Shaping a minibinder for a Knr4/Smi1-like protein

The target is a Knr4/Smi1-like domain-containing protein from Luteolibacter pohnpeiensis, or possibly one domain of it.

Target sequence: MEPFGVYFRFDDRERFLAARRAFERIKTCKESGDWPDDDGGWREFFDQQALDHFWWPTSSELEDFKKLYFTIPVDERHKDPRLQHPWDFMSMFEAFKDGDYGLEDFDEDGEGTGCLIFDPHGHPYGGTGCMRAFIEAFDMEITGVND

The starting binder, 94 residues long: MLSFEELEKDIRILKFLLKEAFKEEKKSDGGSDEPEKEFREELYADVKALKEIVRPVIRAYEGDDEGPEDADIYEEIFEKLEILESLLKKFEEQ

Backbone model:
């Protein structure tokens, strides 16, 4: 039986190891049900290079975004390049928290490829968006999804 | 039709905006904030619009044995929207 997983590749094993360290923390939080309330508990696991992959609006940027967002019809927002931004940092963790699945492993095969392995408890389980955002934050490229 | 991923993104953004609105309310001393009321009304309207986009998809699959996976996905989206709507109502009652 092939496990559910998000497949990726990497050129820099140090980035993979950093991602695996962060993954183990997320897995621990999910298993225990104990999640940090803010981003302070996560910054030791995400260096600045990883943090730069996320959306960090200033108050002014947030106000500008709100004005634009609500002026565009709901069914057209996904096509508007001005509304396309990365995940905000804390929403990624909320998606992991809310997903109806267990996190199993974050493995490599020794040839610059790897997989985030998860075990859905049912269908639907919440999608793989947060997993892909997480992997990409460590400069690794998604190559496939088995779900 | 919006895909599951597009709908998930919309819900994520609306939840983020709502959480930021809670933070702004804690920082302010309250009082009359016309922009805050306008924002909450627009957010509520969006949640309702998304529910109305998803509802017909769910109903179409209820009478059909084909594509149960698509129906389950949109039912999940609809449930998330109801939760968000409930949170918004609590926010408005403050």
């Amino acid at each position: 039986m092939e496990p559910f997983g998000v497949y990726f590749r990497f050129d820099d094993r140090e980035r993979f190891l950093a991602a695996r360290r962060a993954f183990e923390r997320i897995k621990t939080c999910k298993e225990s049900g104990d999640w940090p309330d803010d981003d302070g508990g996560w910054r030791e696991f995400f260096d600045q290079q990883a943090l730069d992959h996320f959306w960090w609006p200033t108050s002014s940027e947030l106000e500008d975004f709100k004005k634009l967002y609500f002026t565009i019809p709901v069914d057209e927002r996904h096509k508007d390049p001005r509304l396309q931004h990365p995940w905000d940092f804390m929403s990624m963790f909320e998606a992991f928290k809310d997903g109806d699945y267990g996190l199993e492993d974050f493995d490599e095969d020794g040839e610059g490829t790897g997989c985030l392995i998860f075990d859905p408890h049912g269908h639907p389980y919440g999608g793989t968006g947060c997993m892909r955002a997480f992997i990409e934050a460590f400069d690794m490229e998604i190559t496939g999804v088995n779900d | 039709m919006l895909s599951f991923e597009e709908l998930e993104k919309d819900i994520r953004i609306l939840k983020f905006l709502l959480k930021e609105a809670f933070k702004e309310e804690k920082k302010s001393d309250g009082g009359s904030d016309e922009p805050e009321k306008e924002f909450r009304e627009e957010l509520y309207a969006d949640v309702k619009a998304l529910k109305e986009i998803v509802r017909p998809v769910i109903r179409a699959y209820e009478g059909d044995d084909e594509g149960p996976e698509d129906a389950d996905i949109y039912e999940e989206i609809f449930e998330k929207l109801e939760i968000l709507e409930s949170l918004l109502k609590k926010f408005e009652e403050q």

The site includes a helical stretch of the target bearing Phe65, Tyr69 and Phe70, loops around Trp55 and Pro124, and charged residues such as Arg77 and Glu94. Every structure and binding effect described here comes from computation rather than experiment. Changes are always to the binder, and each mutant is compared with the baseline, the best design so far.

1. What does Glu76Tyr do in helix 3, where the glutamate rests against the target's Pro124? Predicted binding is improved, and this mutant becomes the baseline. The tyrosine touches Gly126 as well as Pro124, so its ring may cover this uncharged loop better than a carboxylate does.

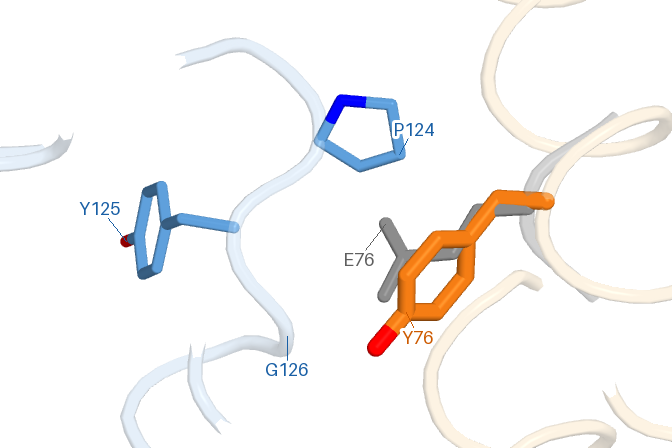
Glu76Tyr beside the target's Pro124 and Gly126, with the old side chain gray, the new one orange and target residues blue. Only one of the repeated predictions is pictured each time, with dashes for its possible hydrogen bonds; the discussion ignores those that don't recur across predictions.

2. How do Glu6Leu, Phe39Pro and Tyr76Phe fare together? On the target, Glu6 hydrogen-bonds to His78, Phe39 lies against Lys66 and Phe70, and Tyr76 covers Pro124 and Gly126. The mutant is predicted to bind far more weakly. Leu6 loses the hydrogen bond, Phe76 loses Gly126, and Pro39 makes no lasting contact. Proline may also disrupt helix 2, though no change is tested alone.

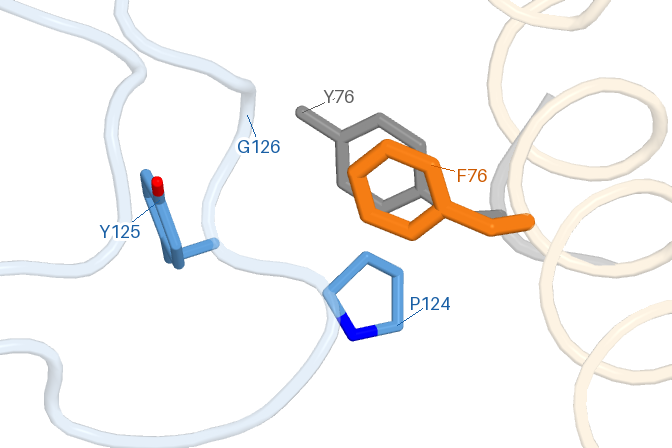
Tyr76Phe beside the target's Pro124 and Gly126.

3. What follows from Arg12Val, Glu24Thr and Glu42Phe? Arg12 meets the target's Trp87 and Ser91, Glu24 sits near its like-charged Glu63, and Glu42 touches its Phe70. A weaker binder is expected. Val12 keeps only Trp87, Thr24 makes no stable contact, and Phe42 stays on Phe70. Losing arginine's reach may outweigh any relief of charge repulsion.

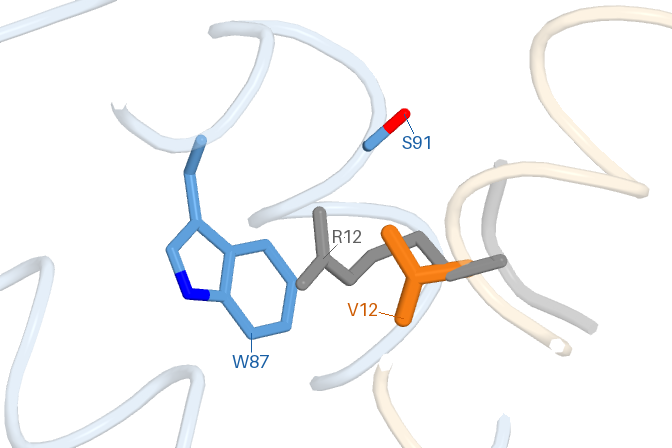
Arg12Val with the target's Trp87 and Ser91.

4. What about Asp46Ser in helix 2, where the aspartate touches the target's Phe70 and forms a salt bridge with Arg77? The mutant is predicted to bind more tightly and is carried forward. Serine hydrogen-bonds to Arg77, and the binder's Ala49 now reaches the target's Val74. A small, neutral group may settle more easily beside this hydrophobic surface.

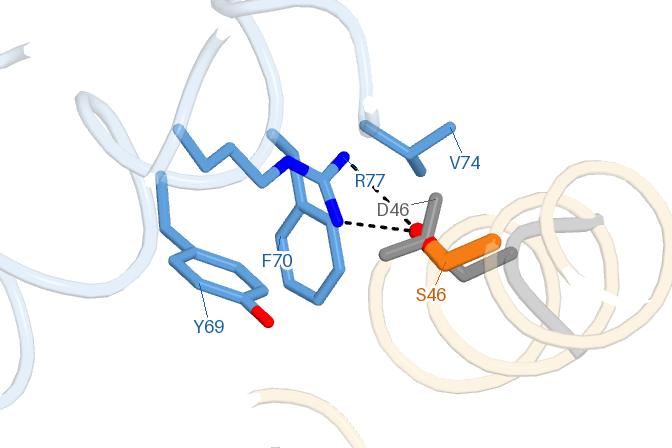
Asp46Ser among the target's Phe70, Val74 and Arg77.

5. How does the baseline respond to Glu6Asp, Ser46Gln and Ala49Phe? The old residues contact the target's His78, Arg77 and Val74, respectively. Predicted binding is reduced. All those partners are retained, Asp6 adds a hydrogen bond involving backbone, and Gln46 reaches Phe70. The contacts give no clear explanation, although the added bulk could crowd helix 2.

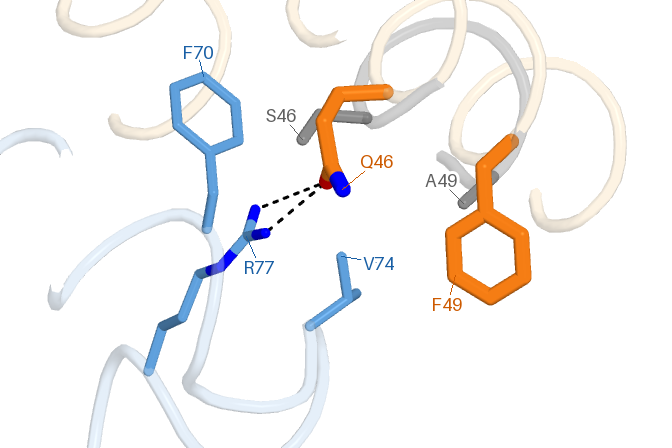
Ser46Gln and Ala49Phe facing the target's Phe70, Val74 and Arg77.

6. What is the effect of Glu8Arg in helix 1, where the glutamate only grazes the target's Gly126 and Gly127? Predicted binding is essentially unchanged, so the baseline stays. Arginine lies against Gly126 and hydrogen-bonds to its backbone, perhaps gaining too little to pay for immobilizing a flexible side chain.

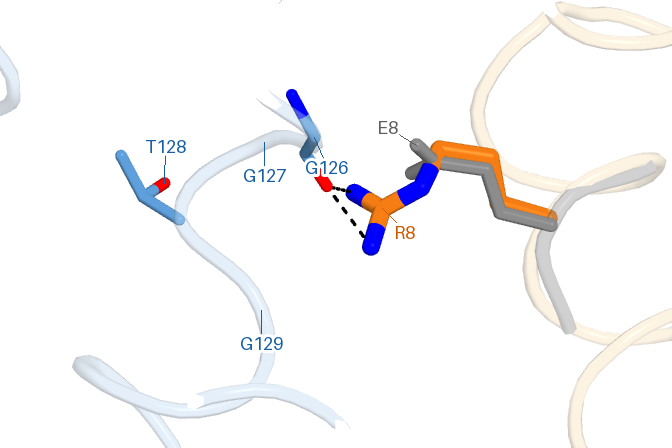
Glu8Arg near the target's Gly126 and Gly127.

7. Does Lys19Arg matter, given the lysine's salt bridge from helix 1 to the target's Glu94? The mutant is expected to bind about as well and is set aside. Arginine keeps Glu94, adds a salt bridge to Asp88, hydrogen-bonds to Ser91 and touches Met90. These polar contacts may merely replace interactions with water.

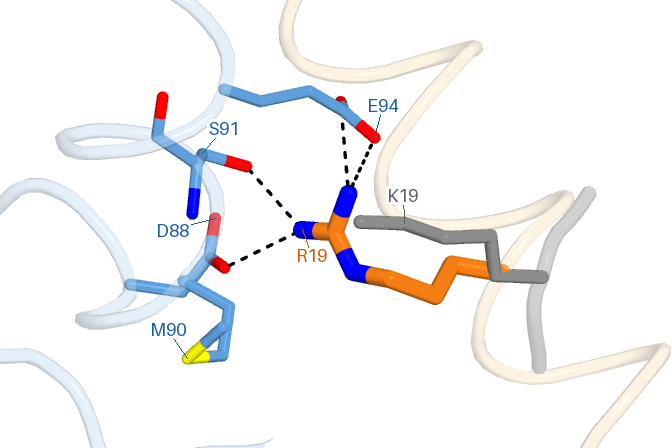
Lys19Arg with the target's Asp88, Met90, Ser91 and Glu94.

8. What happens with Leu2Thr, Leu17Tyr and Leu50Val? Leu2 touches the target's Asp75 and His78, Leu17 nestles against Phe65, Lys66 and Tyr69, and Leu50 meets Val74. This is expected to be a much weaker binder. Thr2 only brushes His78, Val50 keeps Val74, and Tyr17 adds Leu62, while the binder's Ile13 loses the target's Phe65 and His85. A poorly accommodated tyrosine hydroxyl or the shortened side chains could be responsible.

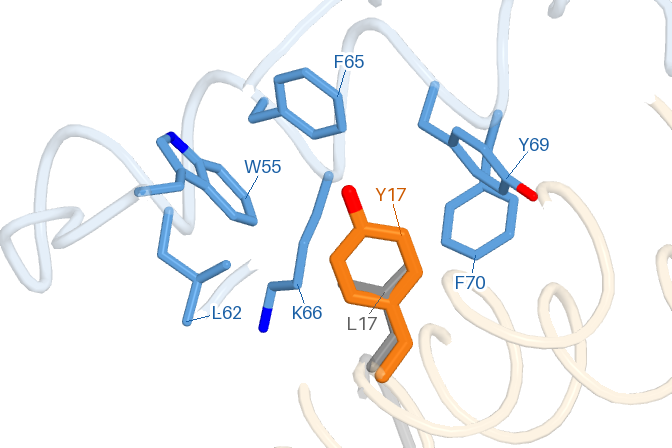
Leu17Tyr among the target's Leu62, Phe65, Lys66 and Tyr69.

9. What does Phe16Gln do in helix 1, where the ring contacts the target's Trp55, Leu62 and Asp88? Predicted binding is reduced. Glutamine retains only Asp88, which suggests that nonpolar contact around Trp55 is valuable.

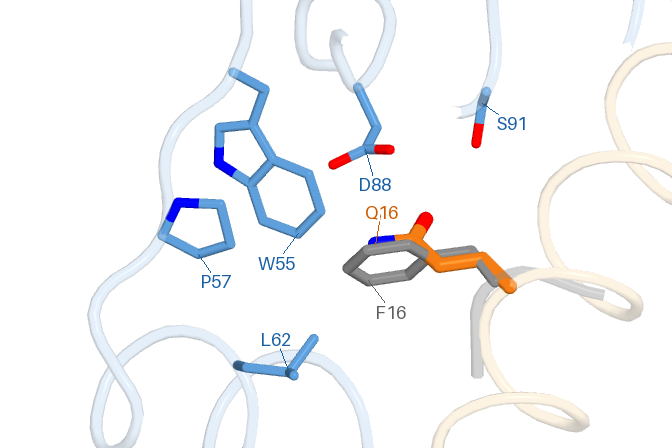
Phe16Gln near the target's Trp55, Leu62 and Asp88.

10. How do Glu8Gln, Glu42Asp and Pro68Gln combine? Glu8 skims the target's Gly126 and Gly127, Glu42 touches its Phe70, and Pro68 in helix 3 has no regular partner. The mutant is expected to be a stronger binder and becomes the baseline. Gln8 hydrogen-bonds to the Gly126 backbone, Asp42 keeps Phe70, and Gln68 stays off the interface. Arg8 made a similar bond without benefit, so that bond need not explain the gain. Removing a helical proline might also help.

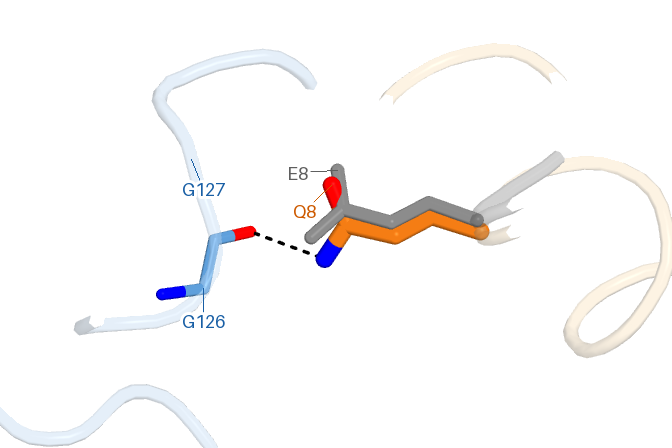
Glu8Gln beside the target's Gly126 and Gly127.

11. What comes of Glu6Ile, Gly31Lys and Tyr76Ser? Glu6 touches the target's His78, Gly31 lies in a loop without lasting target contact, and Tyr76 covers Pro124 and Gly126. Predicted binding holds about level, and the baseline stays. Ile6 keeps His78, Lys31 finds no partner, and Ser76 keeps only Pro124. The binder's Ile73 now meets the target's His123, possibly compensating. Tyrosine is evidently dispensable in this combination.

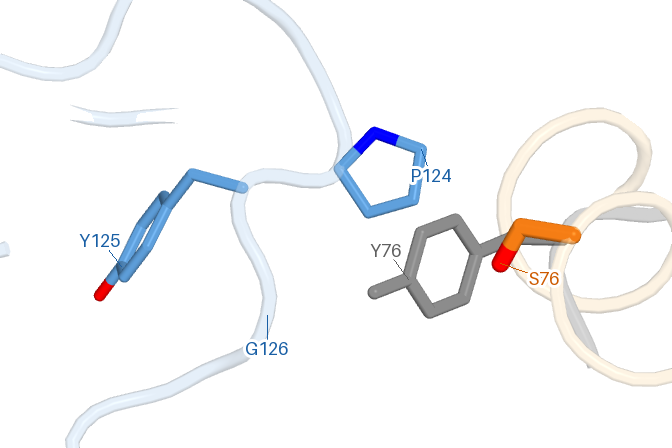
Tyr76Ser beside the target's Pro124 and Gly126.

12. How does Leu17Phe fare in helix 1, where the leucine contacts the target's Phe65, Lys66, Tyr69 and Phe70? Predicted binding is about the same, and leucine stays. Phenylalanine keeps these partners and adds Leu62, while the binder's Ile13 loses Phe65. The patch seems to accept either large hydrophobic residue.

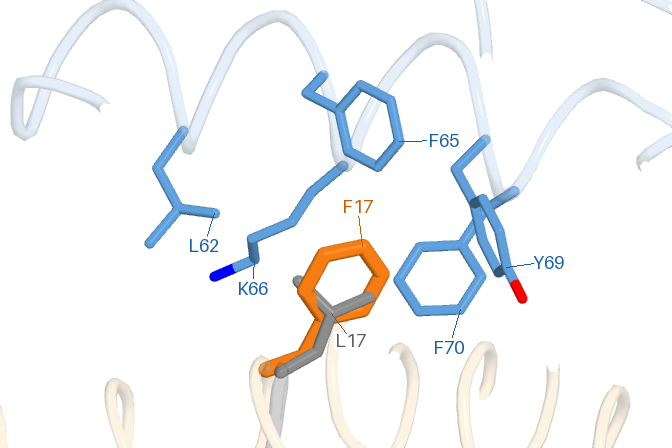
Leu17Phe among the target's Leu62, Phe65, Lys66, Tyr69 and Phe70.

13. What does Lys19Arg do on the present baseline, with the lysine still paired to the target's Glu94? Again predicted binding is unchanged, and lysine is kept. Arginine engages Asp88, Ser91 and Glu94, but either positive residue appears adequate for this acidic patch.

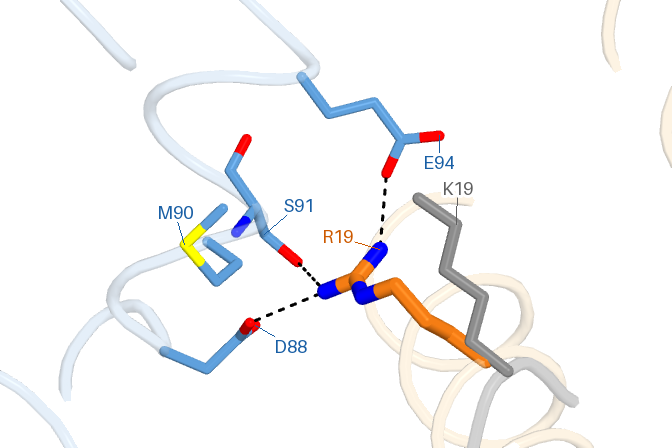
Lys19Arg facing the target's Asp88, Ser91 and Glu94.

14. What about Glu20Asp in helix 1, where the glutamate leans on the target's Leu62? The mutant is predicted to bind much as before and is not adopted. Aspartate keeps Leu62 and gains a salt bridge with Lys66, which may be too exposed to water to add much.

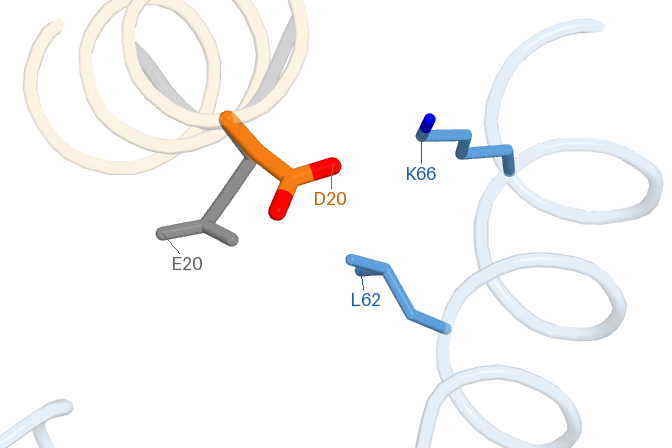
Glu20Asp with the target's Leu62 and Lys66.

15. What follows from Leu17Ala, at the leucine set against the target's Phe65, Lys66, Tyr69 and Phe70? The mutant is predicted to bind more weakly. Alanine holds none of these partners and probably leaves a gap. New contacts to the target's His78, from the binder's Glu6, Lys9 and Asp10, do not make up for the change.

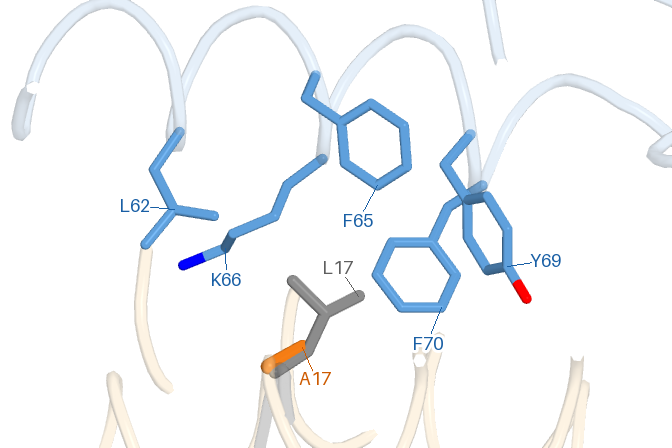
Leu17Ala facing the target's Phe65, Lys66, Tyr69 and Phe70.

16. How do Glu6Ile, Phe16Met and Leu43Val act together? Glu6 touches the target's His78, Phe16 meets Trp55 and Asp88, and Leu43 just brushes Phe70. Predicted binding is little changed, so the baseline stands. Ile6 keeps His78, Met16 contacts Trp55 and Leu62, and Val43 settles against Phe70. Methionine may supply the nonpolar contact that glutamine could not.

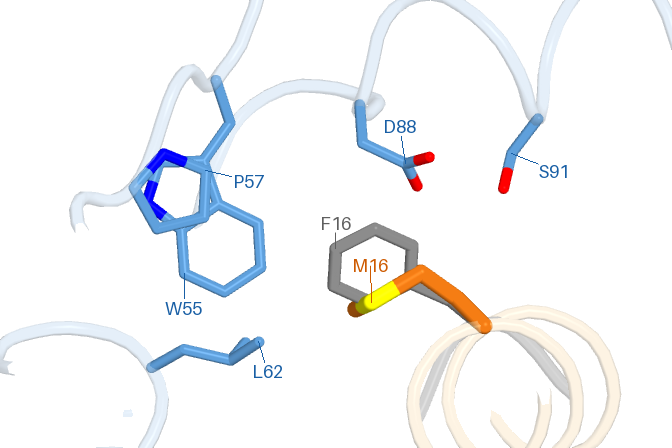
Phe16Met near the target's Trp55, Leu62 and Asp88.

17. What is the effect of Phe4His in helix 1, where the ring lies on the target's Pro124 and Gly126? Binding is expected to stay about the same, and phenylalanine is retained. Histidine makes no persistent contact, and the binder's Gln8 loses its hydrogen bond to Gly126. These contacts may individually contribute little.

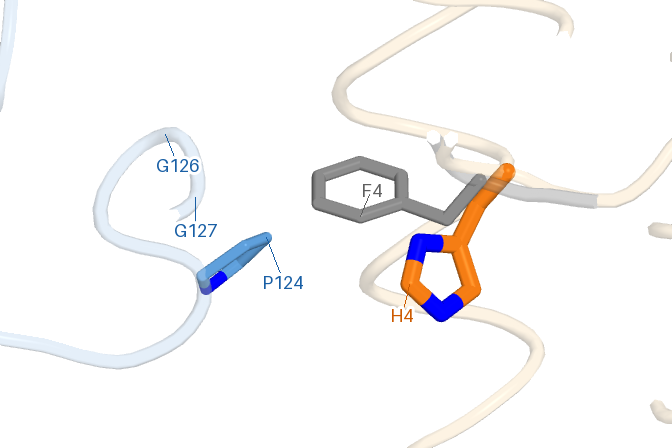
Phe4His near the target's Pro124, Gly126 and Gly127.

The best design overall is mutant 10, which carries Glu8Gln, Glu42Asp, Asp46Ser, Pro68Gln and Glu76Tyr. It is predicted to bind far more tightly than the start, with a confidently modelled interface.

Final sequence: MLSFEELQKDIRILKFLLKEAFKEEKKSDGGSDEPEKEFREDLYASVKALKEIVRPVIRAYEGDDEGQEDADIYEYIFEKLEILESLLKKFEEQ

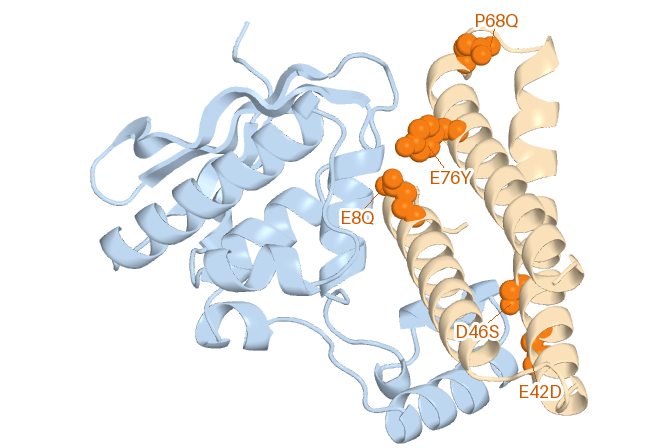
The whole final complex, with the target pale blue, the binder pale orange and side chains that differ from the start as orange spheres.

The predictions favor large nonpolar side chains on helix 1: leucine or phenylalanine at binder position 17, against the target's Phe65, Tyr69 and Phe70, and phenylalanine or perhaps methionine at 16, against Trp55. The binder's Ile13 and Leu14 extend this surface, though neither was varied. At 46, small, neutral serine is preferred to aspartate beside the target's Arg77. At 76, tyrosine is preferred to glutamate over the target's Pro124, although serine is tolerated in one combination. Either lysine or arginine serves at 19, opposite the target's Glu94.

The predictions argue against alanine at 17 and glutamine at 16. Proline at 39, valine at 12, tyrosine at 17 and added bulk at 46 and 49 are also suspect, but appear only alongside other changes. Extra salt bridges from 19 or 20 bring no predicted gain, so preserving the hydrophobic contacts looks more useful than adding charge pairs.